# Designing a minibinder against a bacterial peroxiredoxin

A surface made mostly of loops poses a mixed chemical problem: its backbone groups and charged side chains give up water when covered, while its nonpolar groups need partners of matching shape. The site here, on a thioredoxin-dependent peroxiredoxin from Gammaproteobacteria, consists of such loops and a short stretch of helix. All structures and binding effects below come from prediction rather than measurement.

Target sequence: MKKILYLTIMFLSFNVLASSNQWEGVPLAEFELLDQNGETRTSEEFKGSWLVLYFYPKDKTPGCTVEAQNFTEDFAKYQALNANIVGVSYDNVDSHKAFADEYDMPFTLLADTEAKLSKAMKVDRILPFPHSSRQTFLVNPEGVIVHHFEKVSVHEHSADLLALLKEKQAAKKM

Starting binder, 66 residues: SIDDIIKLIEKMLAPEDPKFDQDTYNFMDILVLELKEAKKNGGKLSKKIQKGLEIFAKILYKYLNS

Modelled complex:
């Protein structure tokens, strides 16, 4: 009786923890996409560093601009933590170039024009405007997802992500 | 007018209003840009934008009656 109860409690606790984030522990989907400079970028090249992979709906919208500007403002802090920032939307190379140049973005924007990466990450949306949902994945240096922001507040997101990144790095050292 | 709709969407996109889920905010975020581009290009509204405005009208009705 007590042994069965303990096993049941352990099983239920495991299921609660396992259901809390479907992405934690999952290898990042492989990608090969053009950046805003027309250069091929790959998922493999980001291994060895932390990766902030953020999806956003469309270049130059009010929300996407705020999000990108906050990451730009904090860019040196991410570099100090050995973290890369990579933004992904359906917009093409030329649109990304114009967006990045207008706001002096020092990080990579990927042109997911066929929605391949967005579909693989289950952030693709179709109606009424095809786009990538505003979601962020934190990836460790081994290319494994360690956190998923299913909902993003564009004004606080970079600060929240920096705090989480520091927490994840500190926990790994313990 | 297009201008009035743009101003209203921008007010509804103001941060920290919990009335809308993220997909609704993303839709409005895209729609406001599409309207600004249409205004800049002579005010012509594509079929996609017209459909977007129909959806926005439903969102607005819910917002005003919440």
């Amino acid at each position: 009786m007590k042994k069965i109860l303990y096993l049941t409690i352990m099983f239920l606790s495991f299921n609660v923890l396992a259901s809390s984030n479907q992405w934690e522990g999952v290898p990042l989907a492989e990608f090969e996409l053009l950046d805003q400079n027309g250069e091929t970028r790959t998922s493999e090249e980001f291994k060895g560093s932390w990766l902030v992979l953020y999806f956003y709906p469309k270049d130059k919208t009010p929300g996407c601009t705020v999000e990108a500007q906050n990451f730009t403002e904090d860019f040196a802090k991410y570099q100090a933590l050995n973290a890369n920032i990579v933004g992904v939307s359906y917009d093409n190379v030329d649109s990304h170039k114009a967006f990045a140049d207008e706001y002096d973005m020092p990080f990579t924007l990927l042109a997911d024009t066929e929605a391949k990466l967005s579909k693989a990450m289950k952030v693709d949306r179709i109606l009424p405007f095809p786009h990538s949902s505003r979601q962020t994945f934190l990836v460790n240096p081994e290319g494994v997802i360690v956190h998923h922001f299913e909902k993003v507040s564009v004004h606080e997101h970079s600060a929240d992500l920096l705090a989480l990144l520091k927490e994840k790095q500190a926990a790994k050292k313990m | 007018s297009i201008d009035d709709i743009i101003k209203l969407i921008e007010k509804m996109l103001a941060p920290e209003d919990p009335k809308f889920d993220q997909d609704t905010y993303n839709f409005m975020d895209i729609l406001v840009l599409e309207l600004k581009e249409a205004k800049k290009n002579g005010g012509k509204l594509s079929k996609k934008i017209q459909k977007g405005l129909e959806i926005f009208a439903k969102i607005l009705y819910k917002y005003l009656n919440s």

The binder meets the target mainly through its second helix. Each candidate is built from, and compared with, the working design, meaning the best so far.

## Q22D

Binder Gln22, in the second helix, hydrogen bonds to the backbone of target Arg134, Glu150 and Val152 and rests against Arg134 and Lys151. Aspartate here is expected to hurt, and the candidate has no reliable placement on the target. Being shorter and unable to donate hydrogen bonds, aspartate probably cannot replace the amide. Gln22 stays.

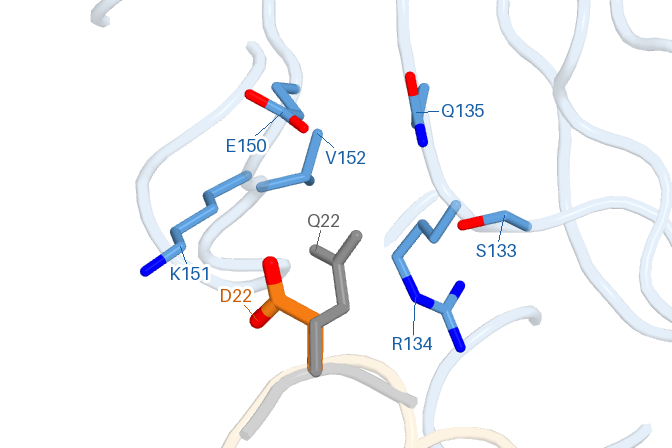
Q22D near target Arg134, Glu150, Lys151 and Val152, with the old side chain gray, the new one orange and target residues blue. Dashes in these pictures mark polar contacts in a single prediction; some don't hold up in repeat predictions, and the text doesn't count them.

## D29R

Further along that helix, binder Asp29 touches and hydrogen bonds to target Thr61, bonds to the Gly63 backbone and forms a salt bridge with Arg134. Arginine comes out far behind in the prediction and is dropped. Its binding geometry is uncertain, but a long cation plausibly both crowds the site and repels Arg134.

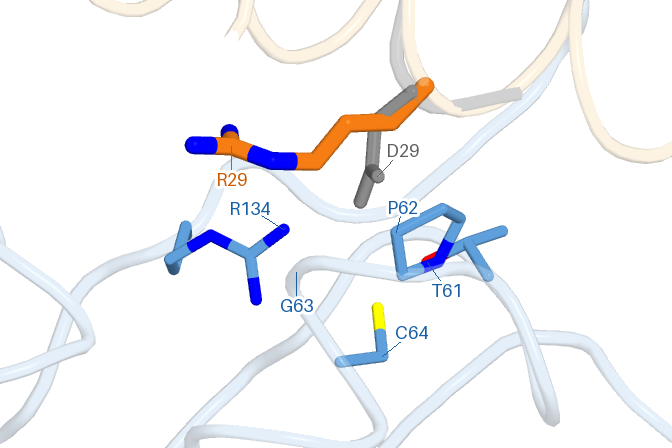
D29R, overlaid on the working design's pose, near target Thr61, Gly63 and Arg134.

## E16Q

Binder Glu16 sits in a loop, close to the like charge of target Glu156. Glutamine leaves predicted binding essentially unchanged. It lies against target His155 and hydrogen bonds to it, but this contact and the removal of a charge clash bring no clear gain, perhaps because water already screens the charges. Glu16 remains.

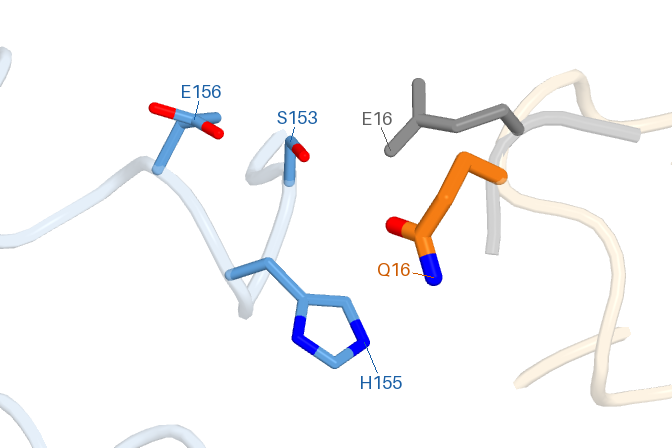
E16Q beside target Ser153, His155 and Glu156.

## L31V

Binder Leu31, in the second helix, leans on target Phe129. The valine candidate is expected to be a much weaker binder and is set aside. No dependable pose emerges. Valine has less reach and is less favorable in helices, and either could explain the loss.

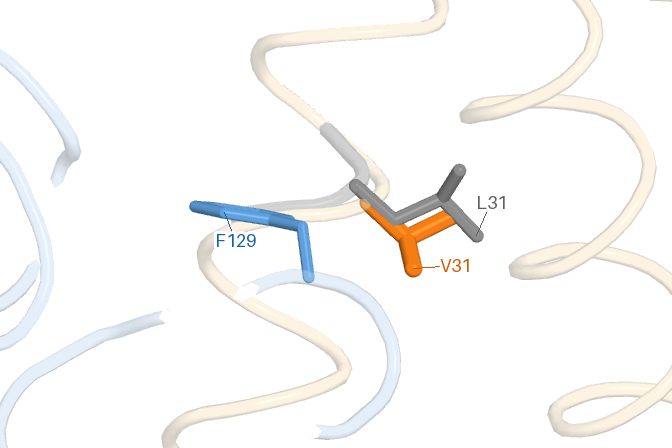
L31V beside target Phe129.

## Q22L and D29Y

These substitutions replace binder Gln22, which bonds to the target backbone around Val152, and Asp29, which engages target Thr61, Gly63 and Arg134. Together they are expected to hurt badly, leaving the complex poorly defined. Losing both sets of polar bonds is the likely cause, though this candidate cannot apportion the damage. Neither is kept.

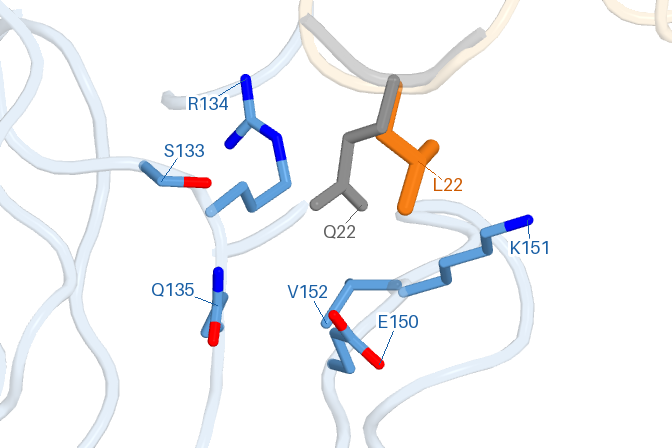
Q22L, overlaid on the working design's pose, near target Arg134, Lys151 and Val152.

## I30Y

Binder Ile30, in the second helix, nestles among target Pro57, Lys58, Phe129 and His131. With tyrosine, the prediction puts the candidate far behind, and Ile30 stays. The new ring has no trustworthy position and may be too large for this hollow.

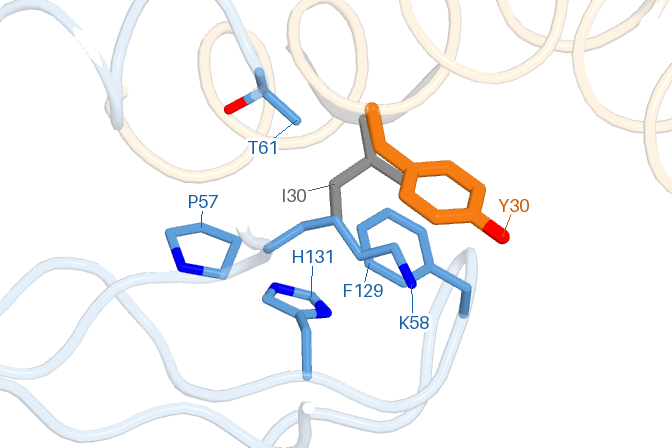
I30Y among target Pro57, Lys58, Phe129 and His131.

## D29L

Leucine replaces binder Asp29, the partner of target Thr61, Gly63 and Arg134. Much weaker binding is expected, so it is discarded. The pose is unresolved, but leucine branches like aspartate while lacking its oxygens, which suggests that shape alone is insufficient.

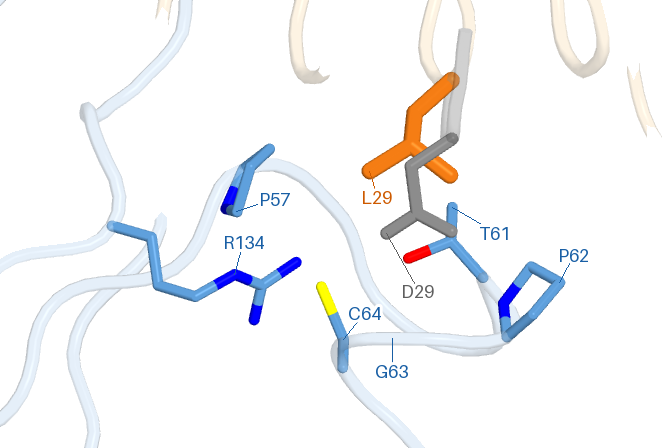
D29L near target Thr61, Gly63 and Arg134.

## D29T

Threonine puts a hydroxyl where binder Asp29 bonds to target Thr61, Gly63 and Arg134. This candidate also comes out far behind in the prediction, without a settled binding mode. A short, neutral side chain apparently cannot do the carboxylate's job, and Asp29 remains.

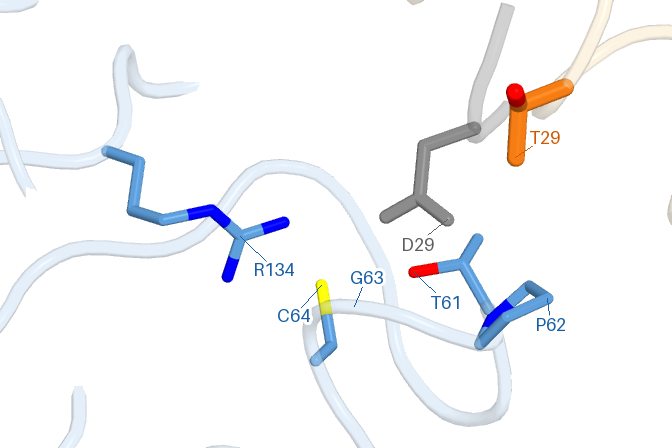
D29T near target Thr61, Gly63 and Arg134.

## D29Y

Tyrosine now appears alone in place of binder Asp29 and its bonds to target Thr61, Gly63 and Arg134. It is expected to hurt greatly and is not retained. The geometry is again doubtful. This substitution could by itself account for the earlier paired result, leaving Q22L's effect unknown. All the replacements so far lack a negative charge, probably the key property here.

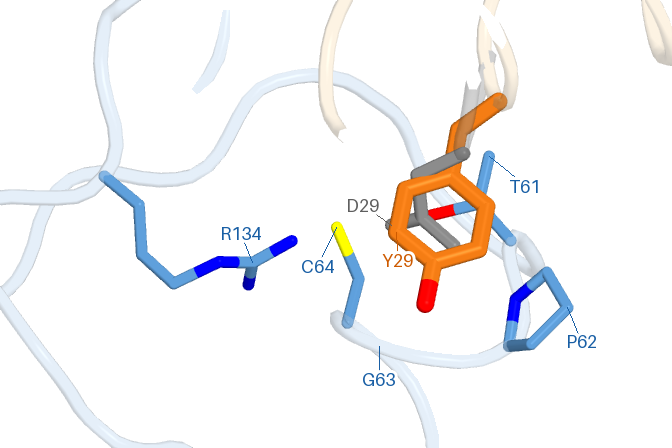
D29Y near target Thr61, Gly63 and Arg134.

## F27S and L33K

In the binder's second helix, Phe27 covers target Pro128 and Phe129, while Leu33 lies along Lys58, Lys60 and Thr61. The double substitution is expected to give a far weaker binder and is dropped. No convincing complex forms in the prediction. Serine gives up nonpolar surface and lysine brings positive charge toward target lysines; either or both may be responsible.

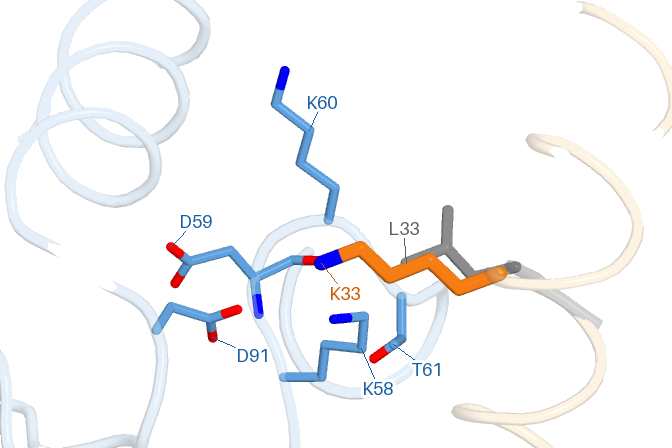
L33K, overlaid on the working design's pose, near target Lys58, Lys60 and Thr61.

## P15G

Binder Pro15, at the end of the first helix, has no persistent contact with the target. Glycine is expected to help, and this candidate becomes the working design. Gly15 makes no lasting contact either, so the contacts do not explain the gain. Added backbone freedom might let the following loop settle better.

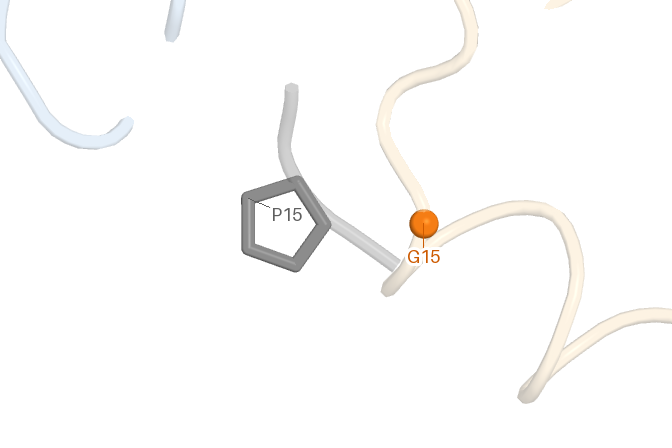
P15G, with the old binder overlaid on the new pose and no target residue close enough to draw.

## D21S

Binder Asp21, in the loop before the second helix, has no regular partner on the target. Predicted binding scarcely moves with serine. It too stays out of steady contact, which may explain why the lost charge matters little. Asp21 is retained.

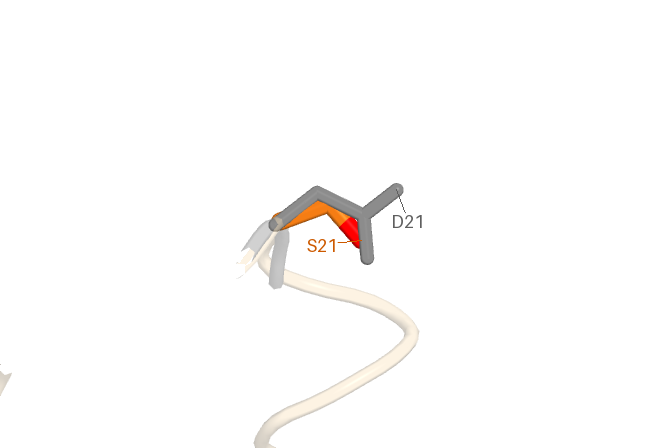
D21S, with no target residue close enough to draw.

## A14E

Binder Ala14, in the first helix, does not consistently touch the target. Glutamate comes out roughly level in the prediction and is not adopted. It finds no stable partner, and although neighboring binder Leu13 now meets target Pro62, that contact seems to add little.

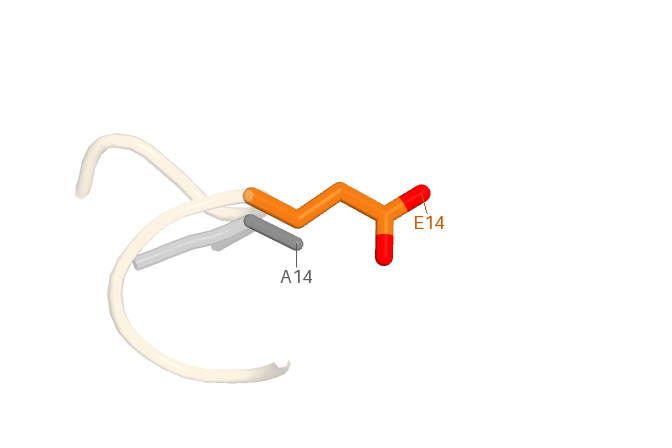
A14E, with no target residue close enough to draw.

## Y25F and N26D

In the second helix, binder Tyr25 has no steady target contact and Asn26 rests on target Pro57. With both substitutions, the candidate is expected to be a much stronger binder and becomes the working design.

Phe25 now lies against target Lys151. Asp26 keeps the Pro57 contact, hydrogen bonds to the Arg134 backbone and forms a salt bridge with its side chain. The backbone of binder Phe20 also gains a hydrogen bond to target Lys151. Another carboxylate plausibly suits the arginine, and a nonpolar ring may suit the lysine's hydrocarbon stem, but neither substitution is tested alone, so the credit belongs to the pair.

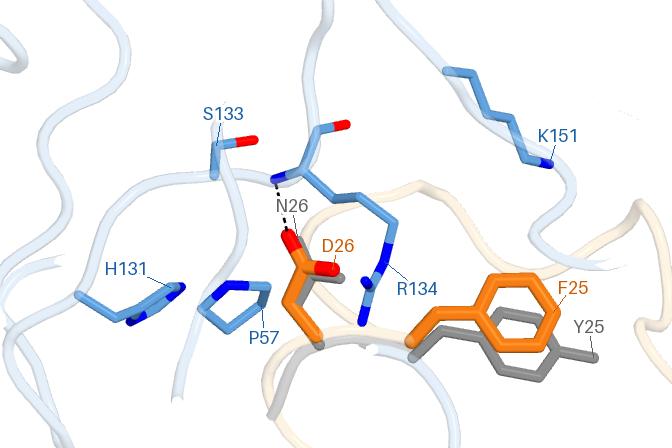
Y25F and N26D near target Pro57, Arg134 and Lys151.

## I30G

Glycine removes the side chain of binder Ile30 from among target Pro57, Lys58, Phe129 and His131. The prediction places this candidate far behind, so Ile30 stays.

Gly30 only grazes target Thr61, and the binder shifts. Its Phe25 reaches target Gly63 and Val154, and its Gln22 gains a bond to the Arg134 backbone. However, binder Glu16 loses a hydrogen bond to target Ser153, and binder Phe20 and Gln22 lose their contacts with Lys151. Glycine probably empties the hollow and loosens the helix. Together with the tyrosine result, this suggests that the position needs a side chain of the right size.

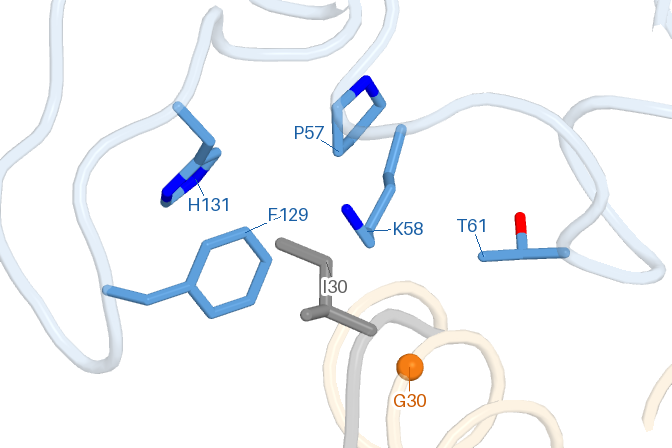
I30G among target Pro57, Lys58, Thr61, Phe129 and His131.

## I49V

Binder Ile49, in the third helix, makes no sustained target contact. Valine is expected to make little difference. It also stays clear of the target, and the fold presumably tolerates the smaller side chain. Ile49 is kept.

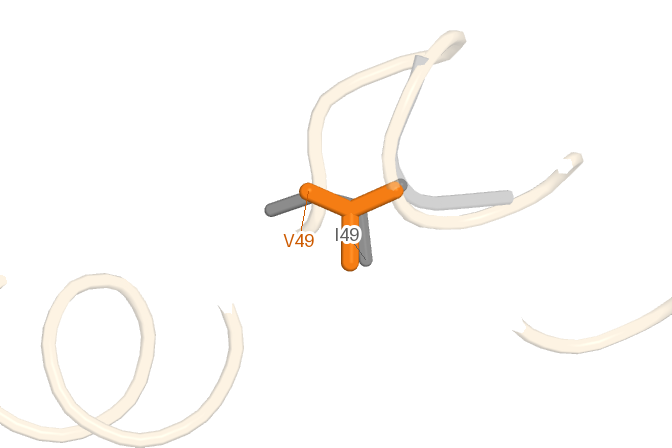
I49V, with no target residue close enough to draw.

## The resulting design

The best design carries P15G, Y25F and N26D. It comes out far ahead of the start in the prediction, with a confidently modelled interface.

Final binder: SIDDIIKLIEKMLAGEDPKFDQDTFDFMDILVLELKEAKKNGGKLSKKIQKGLEIFAKILYKYLNS

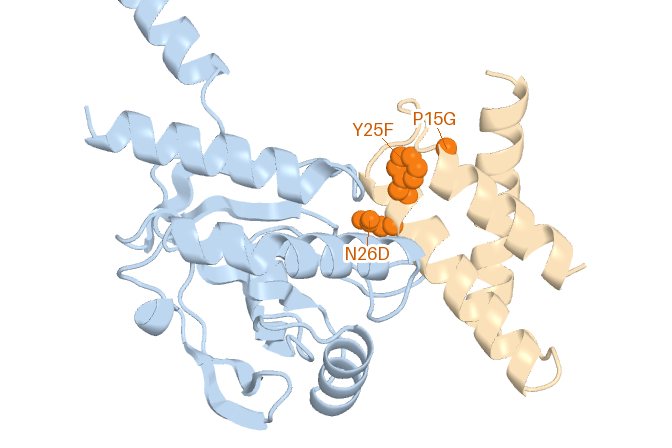
The final complex, with the target pale blue, the binder pale orange and side chains that differ from the start as orange spheres.

## What this target wants from a binder

The predictions favor a helix with precisely placed polar groups beside a nonpolar patch. Binder position 29 calls for aspartate, which in the final model bonds to target Thr61, the backbone of Gly63 and Cys64, and Arg134. Position 22 favors glutamine over aspartate for reaching the target backbone at Val152. Phe25 and Asp26 are favored as a pair, facing target Lys151 and Arg134 respectively.

The nonpolar patch favors isoleucine at binder position 30, between target Pro57 and Phe129, and leucine at 31, against Phe129. Binder Phe27 and Leu33 are worth preserving, although they are only tested together. Outside the contact surface, glycine is preferred to proline at 15, while the substitutions tried at 14, 21 and 49 change little.

The predictions argue against positive or neutral replacements at 29, a large ring or glycine at 30, shortening 22 or 31, and combining serine at 27 with lysine at 33.